# Designing a minibinder against a bacterial Fe2+/Zn2+ uptake regulator

The target is the Fe2+/Zn2+ uptake regulation protein from Thermaerobacter.

Target sequence: MARQRAWQQLARHLRRAGQRPTIQRVAVYEALLRAARAGVHPTADEVYETLRPSLPTLSPATTRRVLAVLVEAGLARRVAMPGEPDRYDGDPAPHAHLACVRCHRLQDVALPELDEIVRQVREQTGFLITGQELVLEGLCRHCRQGWPVPRAAAGSPEARGG

Starting minibinder sequence: MRRRIKPEDAYLRIEARLIPGEPDRYELTLTLLLTDEDGREYDITVVRTAPASAAIAKTLQENLPAIIAEIDRIEAER

Predicted structure:
Amino acid sequence: MARQRAWQQLARHLRRAGQRPTIQRVAVYEALLRAARAGVHPTADEVYETLRPSLPTLSPATTRRVLAVLVEAGLARRVAMPGEPDRYDGDPAPHAHLACVRCHRLQDVALPELDEIVRQVREQTGFLITGQELVLEGLCRHCRQGWPVPRAAAGSPEARGG
Amino acid sequence: MRRRIKPEDAYLRIEARLIPGEPDRYELTLTLLLTDEDGREYDITVVRTAPASAAIAKTLQENLPAIIAEIDRIEAER
């Protein structure tokens, strides 16, 4: 069963990172991995709401604490969002995220030049880079192409009468 | 070998943020999160600004020697 196999892998990863694999830790970790596969990077509250129906003893405070454990263990990455709640990425591999200033979604961005930058920092400073985070502010493809947004005009030069 | 200087694990954070009120510029922040030989955590942060018309990756590459030199100076003062 995919769930049983996934939980066994997650429990092993937690143990190797020095963390006891409690049911709540494994469940939160699984939720992050499923979100990452769907291209979604949830907030702590979104993780809690996703899990609450199947894990009724979970609290928002416990969810935040478990997320901190996963980040410290290197099993997830915290993505800082200026002026907004942090989001969490269950894929700790290095990659870039675009924070859309219009719709506020966080999406993965391929920016291969940054891998070279990380390599140069590692090589020239001698530090072992064991994790990295890149966040860019801008407009996602959706918002840049003028797709419907619930807010004010999309910045078109089009005359709308004020 | 309790107090031995050794290679540090580092976490690299790079942020490119819009500057409020300056739509033609952005702020680049490069942060290394480090652990020293005594197990204390610290960071080294370097900030630059750049025109919004510039590619972020190119701006980082062009400034990298200066950023690394600043990292080295800060680390040497510890």
């Amino acid at each position: 069963m995919a769930r049983q196999r996934a939980w066994q892998q997650l429990a092993r990863h937690l143990r190797r990172a020095g963390q006891r694999p409690t049911i709540q830790r494994v469940a939160v970790y699984e939720a992050l991995l499923r979100a990452a596969r769907a291209g979604v990077h949830p907030t702590a509250d979104e993780v809690y709401e996703t899990l609450r129906p199947s894990l009724p003893t979970l609290s928002p405070a416990t969810t935040r604490r478990v997320l901190a454990v996963l980040v410290e263990a290197g099993l997830a990455r915290r993505v800082a969002m200026p002026g907004e709640p942090d989001r969490y990425d269950g894929d700790p591999a290095p990659h870039a995220h675009l924070a859309c200033v219009r719709c506020h979604r966080l999406q993965d961005v391929a920016l291969p030049e940054l891998d070279e930058i990380v390599r140069q920092v590692r090589e020239q400073t001698g530090f072992l880079i064991t994790g990295q985070e890149l966040v860019l502010e801008g407009l996602c493809r959706h918002c840049r192409q003028g797709w419907p947004v619930p807010r004010a005009a999309a910045g078109s030069p089009e005359a709308r009468g004020g | 070998m309790r107090r031995r200087i050794k290679p540090e694990d580092a976490y690299l954070r790079i942020e490119a943020r819009l500057i409020p009120g300056e739509p033609d510029r952005y702020e680049l922040t490069l942060t290394l999160l480090l652990t020293d030989e005594d197990g204390r955590e610290y960071d080294i942060t370097v900030v630059r600004t750049a025109p919004a018309s510039a590619a972020i990756a190119k701006t980082l590459q062009e400034n990298l020697p200066a950023i690394i030199a600043e990292i080295d100076r800060i680390e040497a003062e510890r």

The structures and the binding outcomes described here all come from computation, and none of them were measured.

## 1. L12Q + L18G

The starting design was the first parent. Its Leu12 sits in the first strand, where its backbone hydrogen-bonded with the backbones of the target's Gly131 and Glu133. Leu18, near the end of the same strand, lay against the target's Val101 and Glu137 and also made a backbone hydrogen bond to Glu137. One mutation put a polar amide at position 12, and the other removed the side chain at position 18.

Together they were predicted to impair binding, and the parent was kept. The model did not place the variant reliably, so there are no new contacts to read. A likely reason is the loss of oily surface at both positions, though the pair cannot say which loss mattered more.

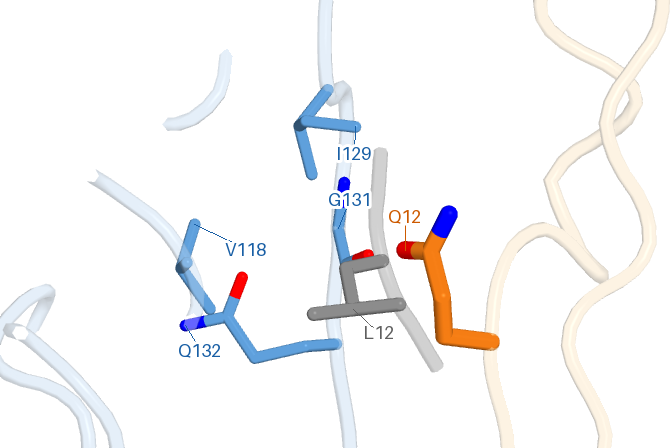
Close-up of L12Q near the target's Val118, Ile129, Gly131 and Gln132, with the old side chain in gray, the new one in orange and the target's residues in blue. The close-ups each come from a single predicted structure, whose polar contacts are dashed; the text goes by what most predictions agree on, which may be fewer bonds.

## 2. R13E + I14V

These neighbors are also in the first strand. The parent's Arg13 rested against the target's Glu133. Ile14 paired through its backbone with Glu133 and Val135, while its side chain covered the target's Leu134. R13E reversed a charge, and I14V trimmed a greasy side chain slightly.

Predicted affinity decreased, and neither mutation was carried forward. Again the modelled complex was too uncertain to give contacts. Glu13 would bring a negative charge toward the target's negative Glu133, which probably hurt, but I14V was never tested apart from it.

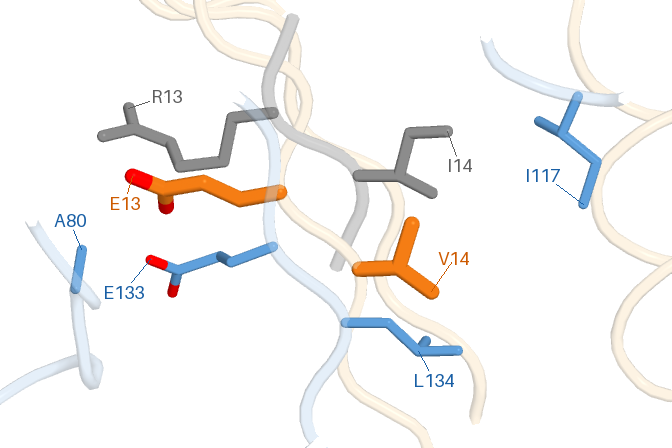
Close-up of I14V and R13E with the target's Ala80, Ile117, Glu133 and Leu134.

## 3. D9Q + L12R

Asp9, at the start of the first strand, made only slight contact with the target's Thr130. Leu12 was again the residue whose backbone paired with Gly131 and Glu133. D9Q kept a polar side chain but removed its negative charge, whereas L12R replaced an oily side chain with a long, positively charged one.

This pair was predicted to impair binding, so the parent stayed as it was. No trustworthy placement came out of the model. The charge introduced at position 12 may be the larger problem, given how little Asp9 touched, but that remains a guess.

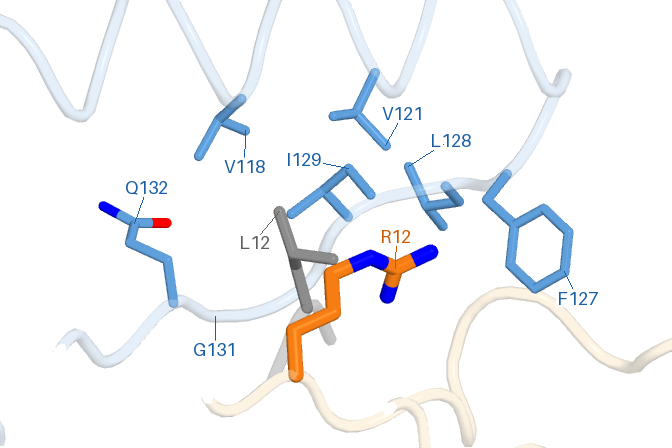
Close-up of L12R with the target's Val118, Val121, Phe127, Leu128, Ile129, Gly131 and Gln132.

## 4. A10V + R17Y

Ala10 of the parent lay against the target's Ile129, and its backbone paired with Thr130. Further along the strand, Arg17 lay against the target's Glu137. A10V added bulk at a small site. R17Y exchanged a positive charge for an aromatic ring with a hydroxyl.

Weaker binding was predicted for the double mutant, and the parent was retained. Its interface could not be modelled with confidence. Losing a positive charge beside Glu137 is one plausible cost and extra bulk at position 10 is another; this round cannot separate them.

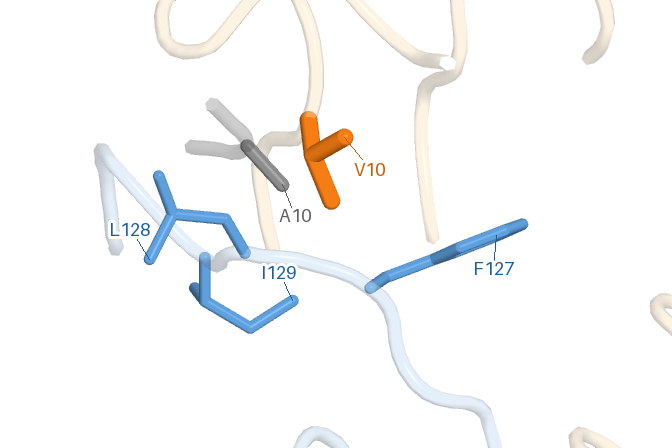
Close-up of A10V with the target's Phe127, Leu128 and Ile129.

## 5. L12Q + L60V

L12Q returned here with a different partner. Leu60 is in the binder's helix, where it lay against the target's Ile117. Valine is still hydrophobic but shorter, so L60V was the milder of the two changes in chemical character.

The combination was predicted to impair binding, and both mutations were dropped. The variant's pose was too poorly defined to list contacts. The polar side chain at position 12 is the common element with round 1, which makes it a reasonable suspect, although L60V may have contributed.

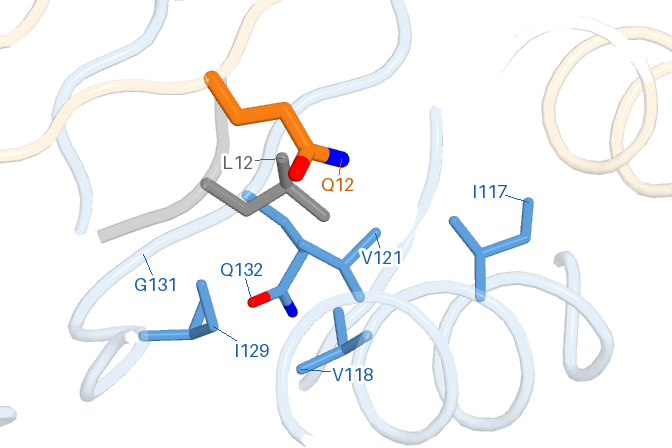
Close-up of L12Q with the target's Ile117, Val118, Val121, Ile129, Gly131 and Gln132.

## 6. R13E + L18S

Here the charge reversal at position 13 was joined by a serine at position 18. In the parent, Arg13 faced the target's Glu133, and Leu18 covered parts of Val101 and Glu137 while its backbone hydrogen-bonded to Glu137. Serine is small and polar where leucine is large and oily.

Predicted affinity decreased once more, leaving the parent unchanged. The model offered no dependable interface for the variant. Like charges at Glu13 and the target's Glu133 would be expected to repel, and the loss of Leu18's oily surface may have added to the damage.

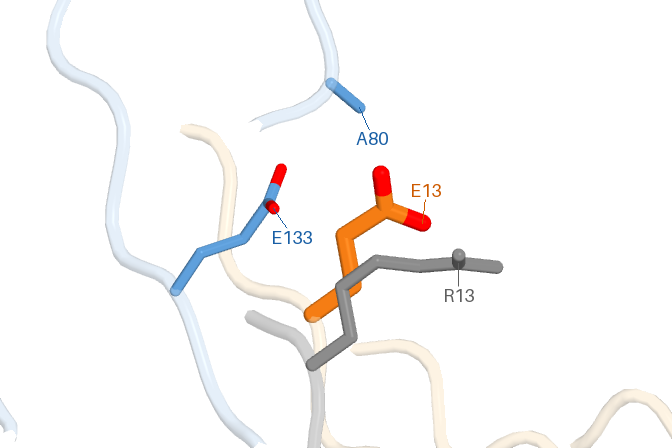
Close-up of R13E with the target's Ala80 and Glu133.

## 7. L64I

This was a single mutation in the helix. Leu64 lay against the target's Gln120 and Val121. Isoleucine has the same number of carbons and the same oily character, but it branches closer to the backbone.

L64I was predicted to improve binding and became part of the new parent. Ile64 touched the same two target residues as before. Elsewhere, the binder's Arg13 now formed a salt bridge with the target's Glu133, which may account for some of the gain; the contacts at position 64 itself do not explain it.

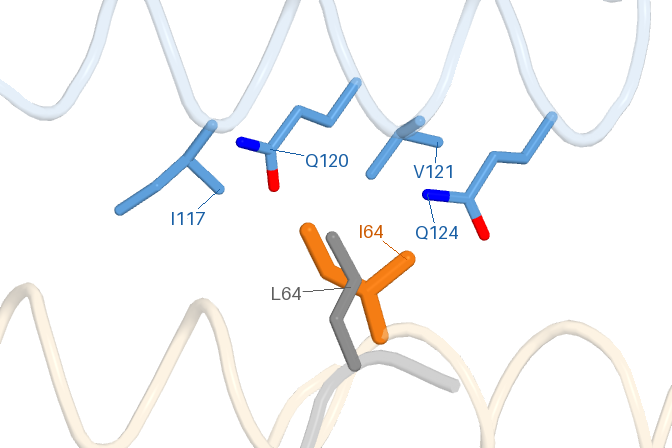
Close-up of L64I with the target's Ile117, Gln120, Val121 and Gln124, the old binder laid onto the new pose.

## 8. R3Y + I68N

Arg3, in the loop before the first strand, lay against the target's Phe127. Ile68, one helical turn beyond Ile64, covered parts of the target's Gln124 and Thr125. R3Y replaced a positive charge with an aromatic ring, and I68N replaced an oily side chain with a polar amide.

The pair was predicted to impair binding severely, and the parent with Ile64 was kept. No reliable pose remained from which to read contacts. Asparagine's polarity is a likely contributor on this otherwise oily helix face, but the share due to R3Y is unknown.

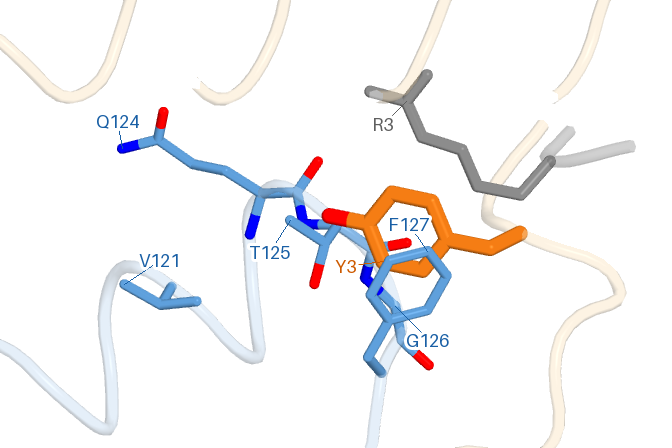
Close-up of R3Y with the target's Val121, Gln124, Thr125, Gly126 and Phe127, the variant laid onto the earlier design's pose.

## 9. D9Y

Asp9 was tested again, this time alone. In the current parent it made a hydrogen bond to the target's Thr130. Tyrosine removes the negative charge and brings a large aromatic ring.

Predicted affinity was essentially unchanged, and D9Y was not carried forward. Tyr9 reached a different set of target residues, lying against Ala6, Leu10 and Thr130 and hydrogen-bonding to Glu30. The new contacts probably did little more than offset the lost ones.

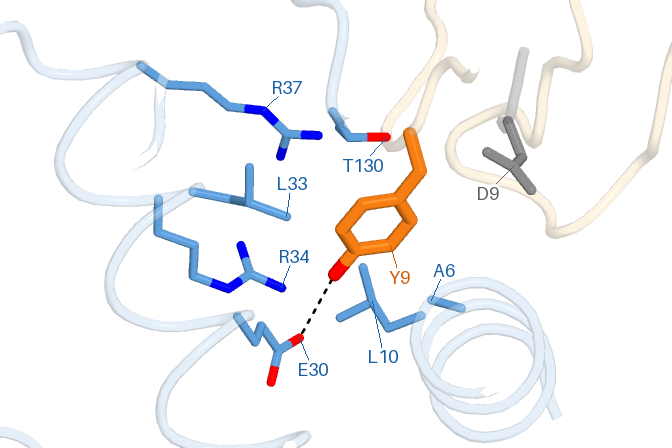
Close-up of D9Y with the target's Ala6, Leu10, Glu30, Leu33, Arg34, Arg37 and Thr130.

## 10. A16S

Ala16, in the first strand, paired through its backbone with the target's Val135 and Glu137, and its small side chain lay against Leu136. Serine is close to alanine in size but adds a hydroxyl.

The model saw no meaningful difference in binding, so the parent kept its alanine. Ser16 preserved both the backbone pairing and the contact with Leu136. That fits a small side chain whose added hydroxyl found no new partner on the target.

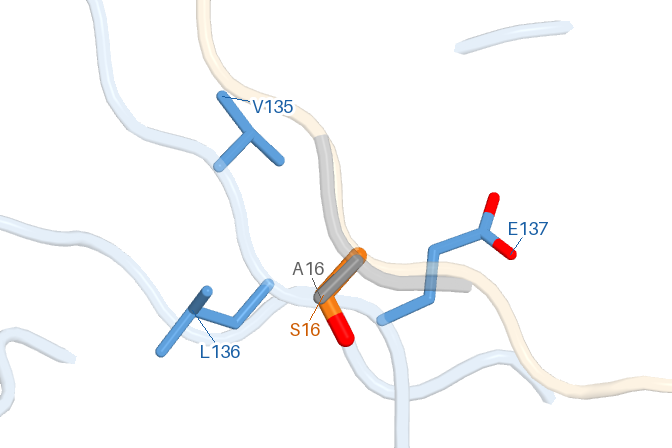
Close-up of A16S with the target's Val135, Leu136 and Glu137, the old binder laid onto the new pose.

## 11. L12W + L60W

Two leucines became tryptophans. Leu12 contributed backbone pairing with the target's Gly131 and Glu133, and Leu60 in the helix touched Ile117. Both mutations kept a hydrophobic character while adding a great deal of bulk.

Predicted affinity decreased sharply, and the parent stayed in place. The variant could not be positioned with confidence. Since the new side chains were still largely hydrophobic, size is the likelier difficulty, at one site or both.

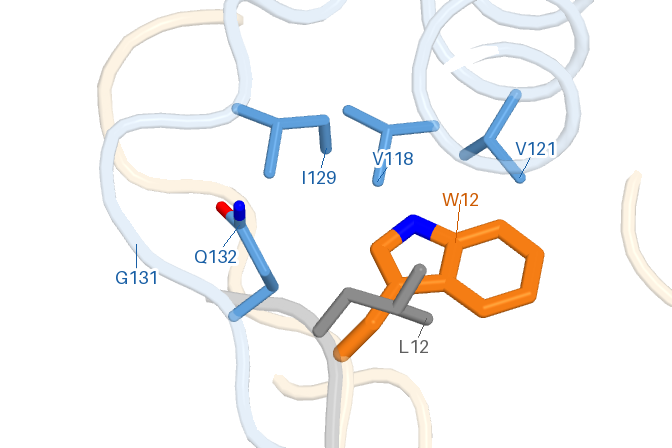
Close-up of L12W with the target's Val118, Val121, Ile129, Gly131 and Gln132, the variant laid onto the earlier design's pose.

## 12. L32F

Leu32 is in the binder's second strand and lay against the target's Phe127. L32F placed a larger aromatic side chain opposite that phenylalanine.

On its own, this mutation was predicted to impair binding, and Leu32 was kept. The resulting interface was not modelled reliably. Aromatic character evidently did not compensate for the change, and the added size may be what this site tolerated poorly.

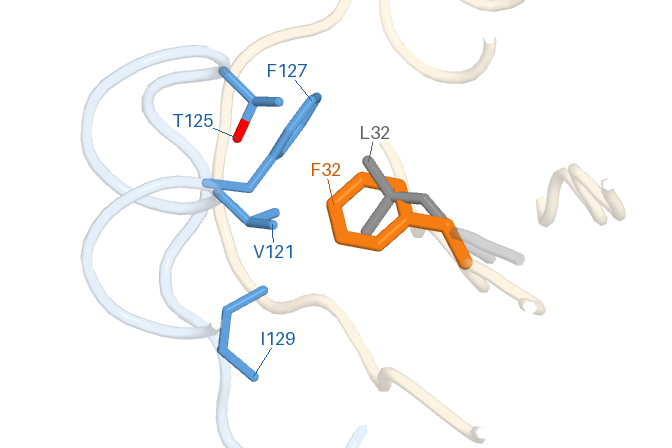
Close-up of L32F with the target's Val121, Thr125, Phe127 and Ile129.

## 13. Y11F + I68V

Tyr11, in the first strand, lay against the target's Gly131, Gln132 and Glu133 and hydrogen-bonded to Glu133. Y11F kept the ring but removed the hydroxyl. In the helix, I68V shortened an oily side chain that touched Gln124 and Thr125.

The pair was predicted to improve binding, and both mutations entered the new parent. Phe11 kept its contacts with all three target residues but lost the hydrogen bond, while Val68 still touched Gln124 and Thr125. The ring's surface seems to matter more than the hydroxyl, but the contacts do not reveal where the gain came from.

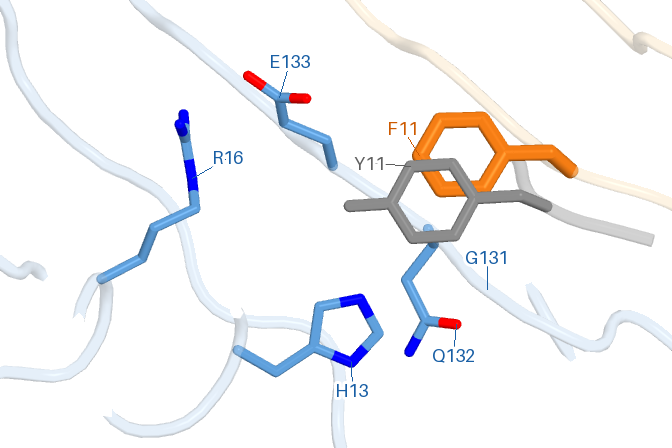
Close-up of Y11F with the target's His13, Arg16, Gly131, Gln132 and Glu133.

## 14. A10I

Ala10 was now tested alone. It lay against the target's Ile129 and hydrogen-bonded through its backbone to Thr130. Isoleucine kept the site hydrophobic but made it much larger.

A10I was predicted to impair binding strongly, and the parent was retained. The binder shifted on the target. Ile10 touched Phe127, Leu128 and Ile129, its backbone pairing extended to Gly131, and the binder's Asp9 gained a salt bridge with the target's Arg12. In return, the binder's Ile56 lost Leu136. More contacts did not mean a better prediction; the bulk probably displaced a favorable arrangement.

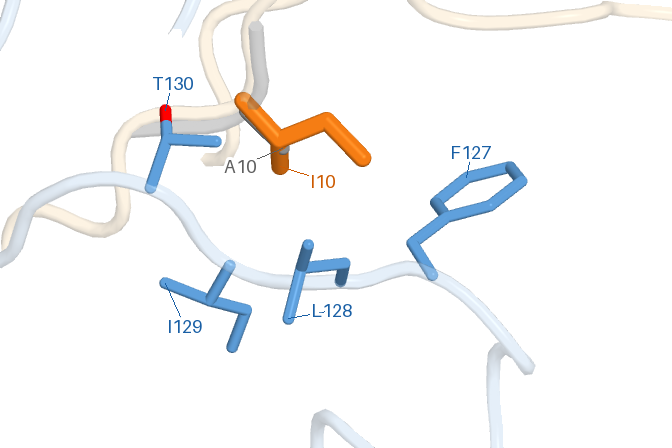
Close-up of A10I with the target's Phe127, Leu128, Ile129 and Thr130, the old binder laid onto the new pose.

## 15. A10G + F11L

A10G removed the small methyl group that touched the target's Ile129. F11L replaced the aromatic ring spanning Gly131, Gln132 and Glu133 with a smaller, non-aromatic side chain.

A large drop in predicted affinity followed, and neither mutation was kept. The pose shifted again. Gly10 retained backbone hydrogen bonds to the target but no longer touched Ile129, Leu11 reached only Gly131, and the binder's Leu32 lost Phe127. Less side-chain surface is the simplest explanation, with the two contributions unresolved.

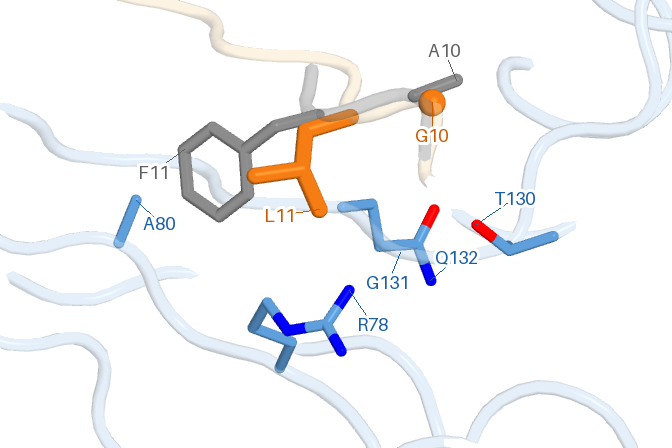
Close-up of A10G and F11L with the target's Arg78, Ala80, Thr130, Gly131 and Gln132, the old binder laid onto the new pose.

## 16. A57W + Q61E

Both positions are in the helix. Ala57 touched the target's Glu113, and Gln61, one turn on, lay against Ile117 and Gln120. A57W introduced a large aromatic side chain, and Q61E introduced a negative charge.

The combination was predicted to improve binding, and both mutations were carried forward. Trp57 now covered Leu111, Glu113, Leu114, Ile117 and Leu134 of the target. Glu61 kept its two neighbors and hydrogen-bonded to Gln120, but sat near the like-charged Glu116. The binder's Leu12 gained Val118, its Tyr26 side chain hydrogen-bonded to Glu137's backbone, and its Ile56 lost Leu136. Trp57's broad oily contact is the likeliest source of the gain, though Q61E was not tested separately.

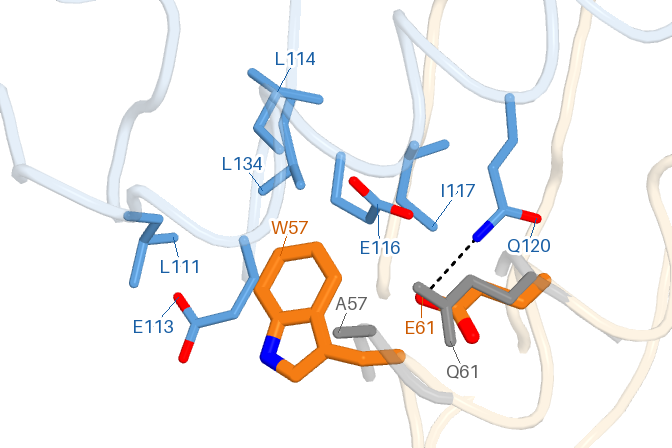
Close-up of A57W and Q61E with the target's Leu111, Glu113, Leu114, Glu116, Ile117, Gln120 and Leu134, the old binder laid onto the new pose.

## The final design

The design from round 16 was the best overall, with a confidently modelled interface and far stronger predicted binding than the starting design. It carries Y11F, A57W, Q61E, L64I and I68V.

Final minibinder sequence: MRRRIKPEDAFLRIEARLIPGEPDRYELTLTLLLTDEDGREYDITVVRTAPASAAIWKTLEENIPAIVAEIDRIEAER

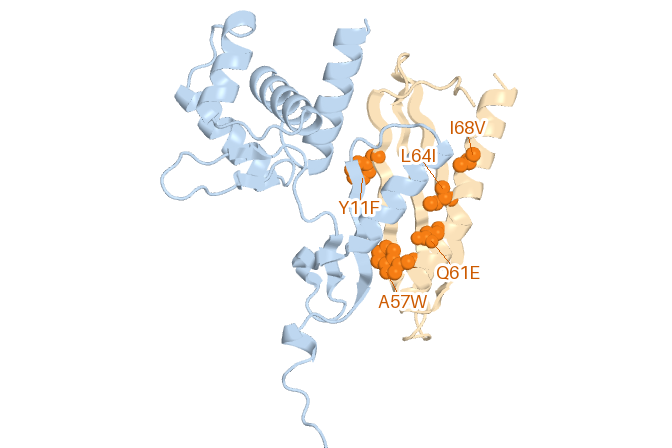
The whole final complex, with the target in pale blue, the binder in pale orange and the side chains that differ from the start shown as orange spheres.

## What this target wants from a binder

The predictions favor a binder strand paired with the target's segment from Thr130 to Glu137, supported by a helix against the target helix that includes Glu113 to Thr125. On the strand, position 10 favors alanine: isoleucine alone was strongly unfavorable, and the pairs containing valine or glycine also lost. Position 11 favors an aromatic ring, with phenylalanine sufficient. Leucine is the best choice seen at position 12, where glutamine, arginine and tryptophan all appeared in losing pairs. Position 16 accepts alanine or serine, and position 9 tolerates tyrosine as well as aspartate.

Charge deserves attention near the target's Glu133 and Glu137. The predictions favor arginine at positions 13 and 17, and both pairs with glutamate at 13 lost. Leucine is also favored at position 18, since glycine and serine there both came in losing pairs.

On the helix, a broad aromatic side chain at position 57 looks valuable, and oily, branched side chains suit positions 64 and 68. Asparagine at 68 belonged to a pair that failed badly. Position 61 can carry glutamate, but its closeness to Glu116 leaves its own value uncertain. Position 60 is unresolved, because both of its mutations came with changes at position 12.

Near the target's Phe127, leucine at position 32 is favored over phenylalanine. In general, the predictions advise against polar groups on the oily helix face, negative charge opposite Glu133, and added bulk where the strand lies close to the target.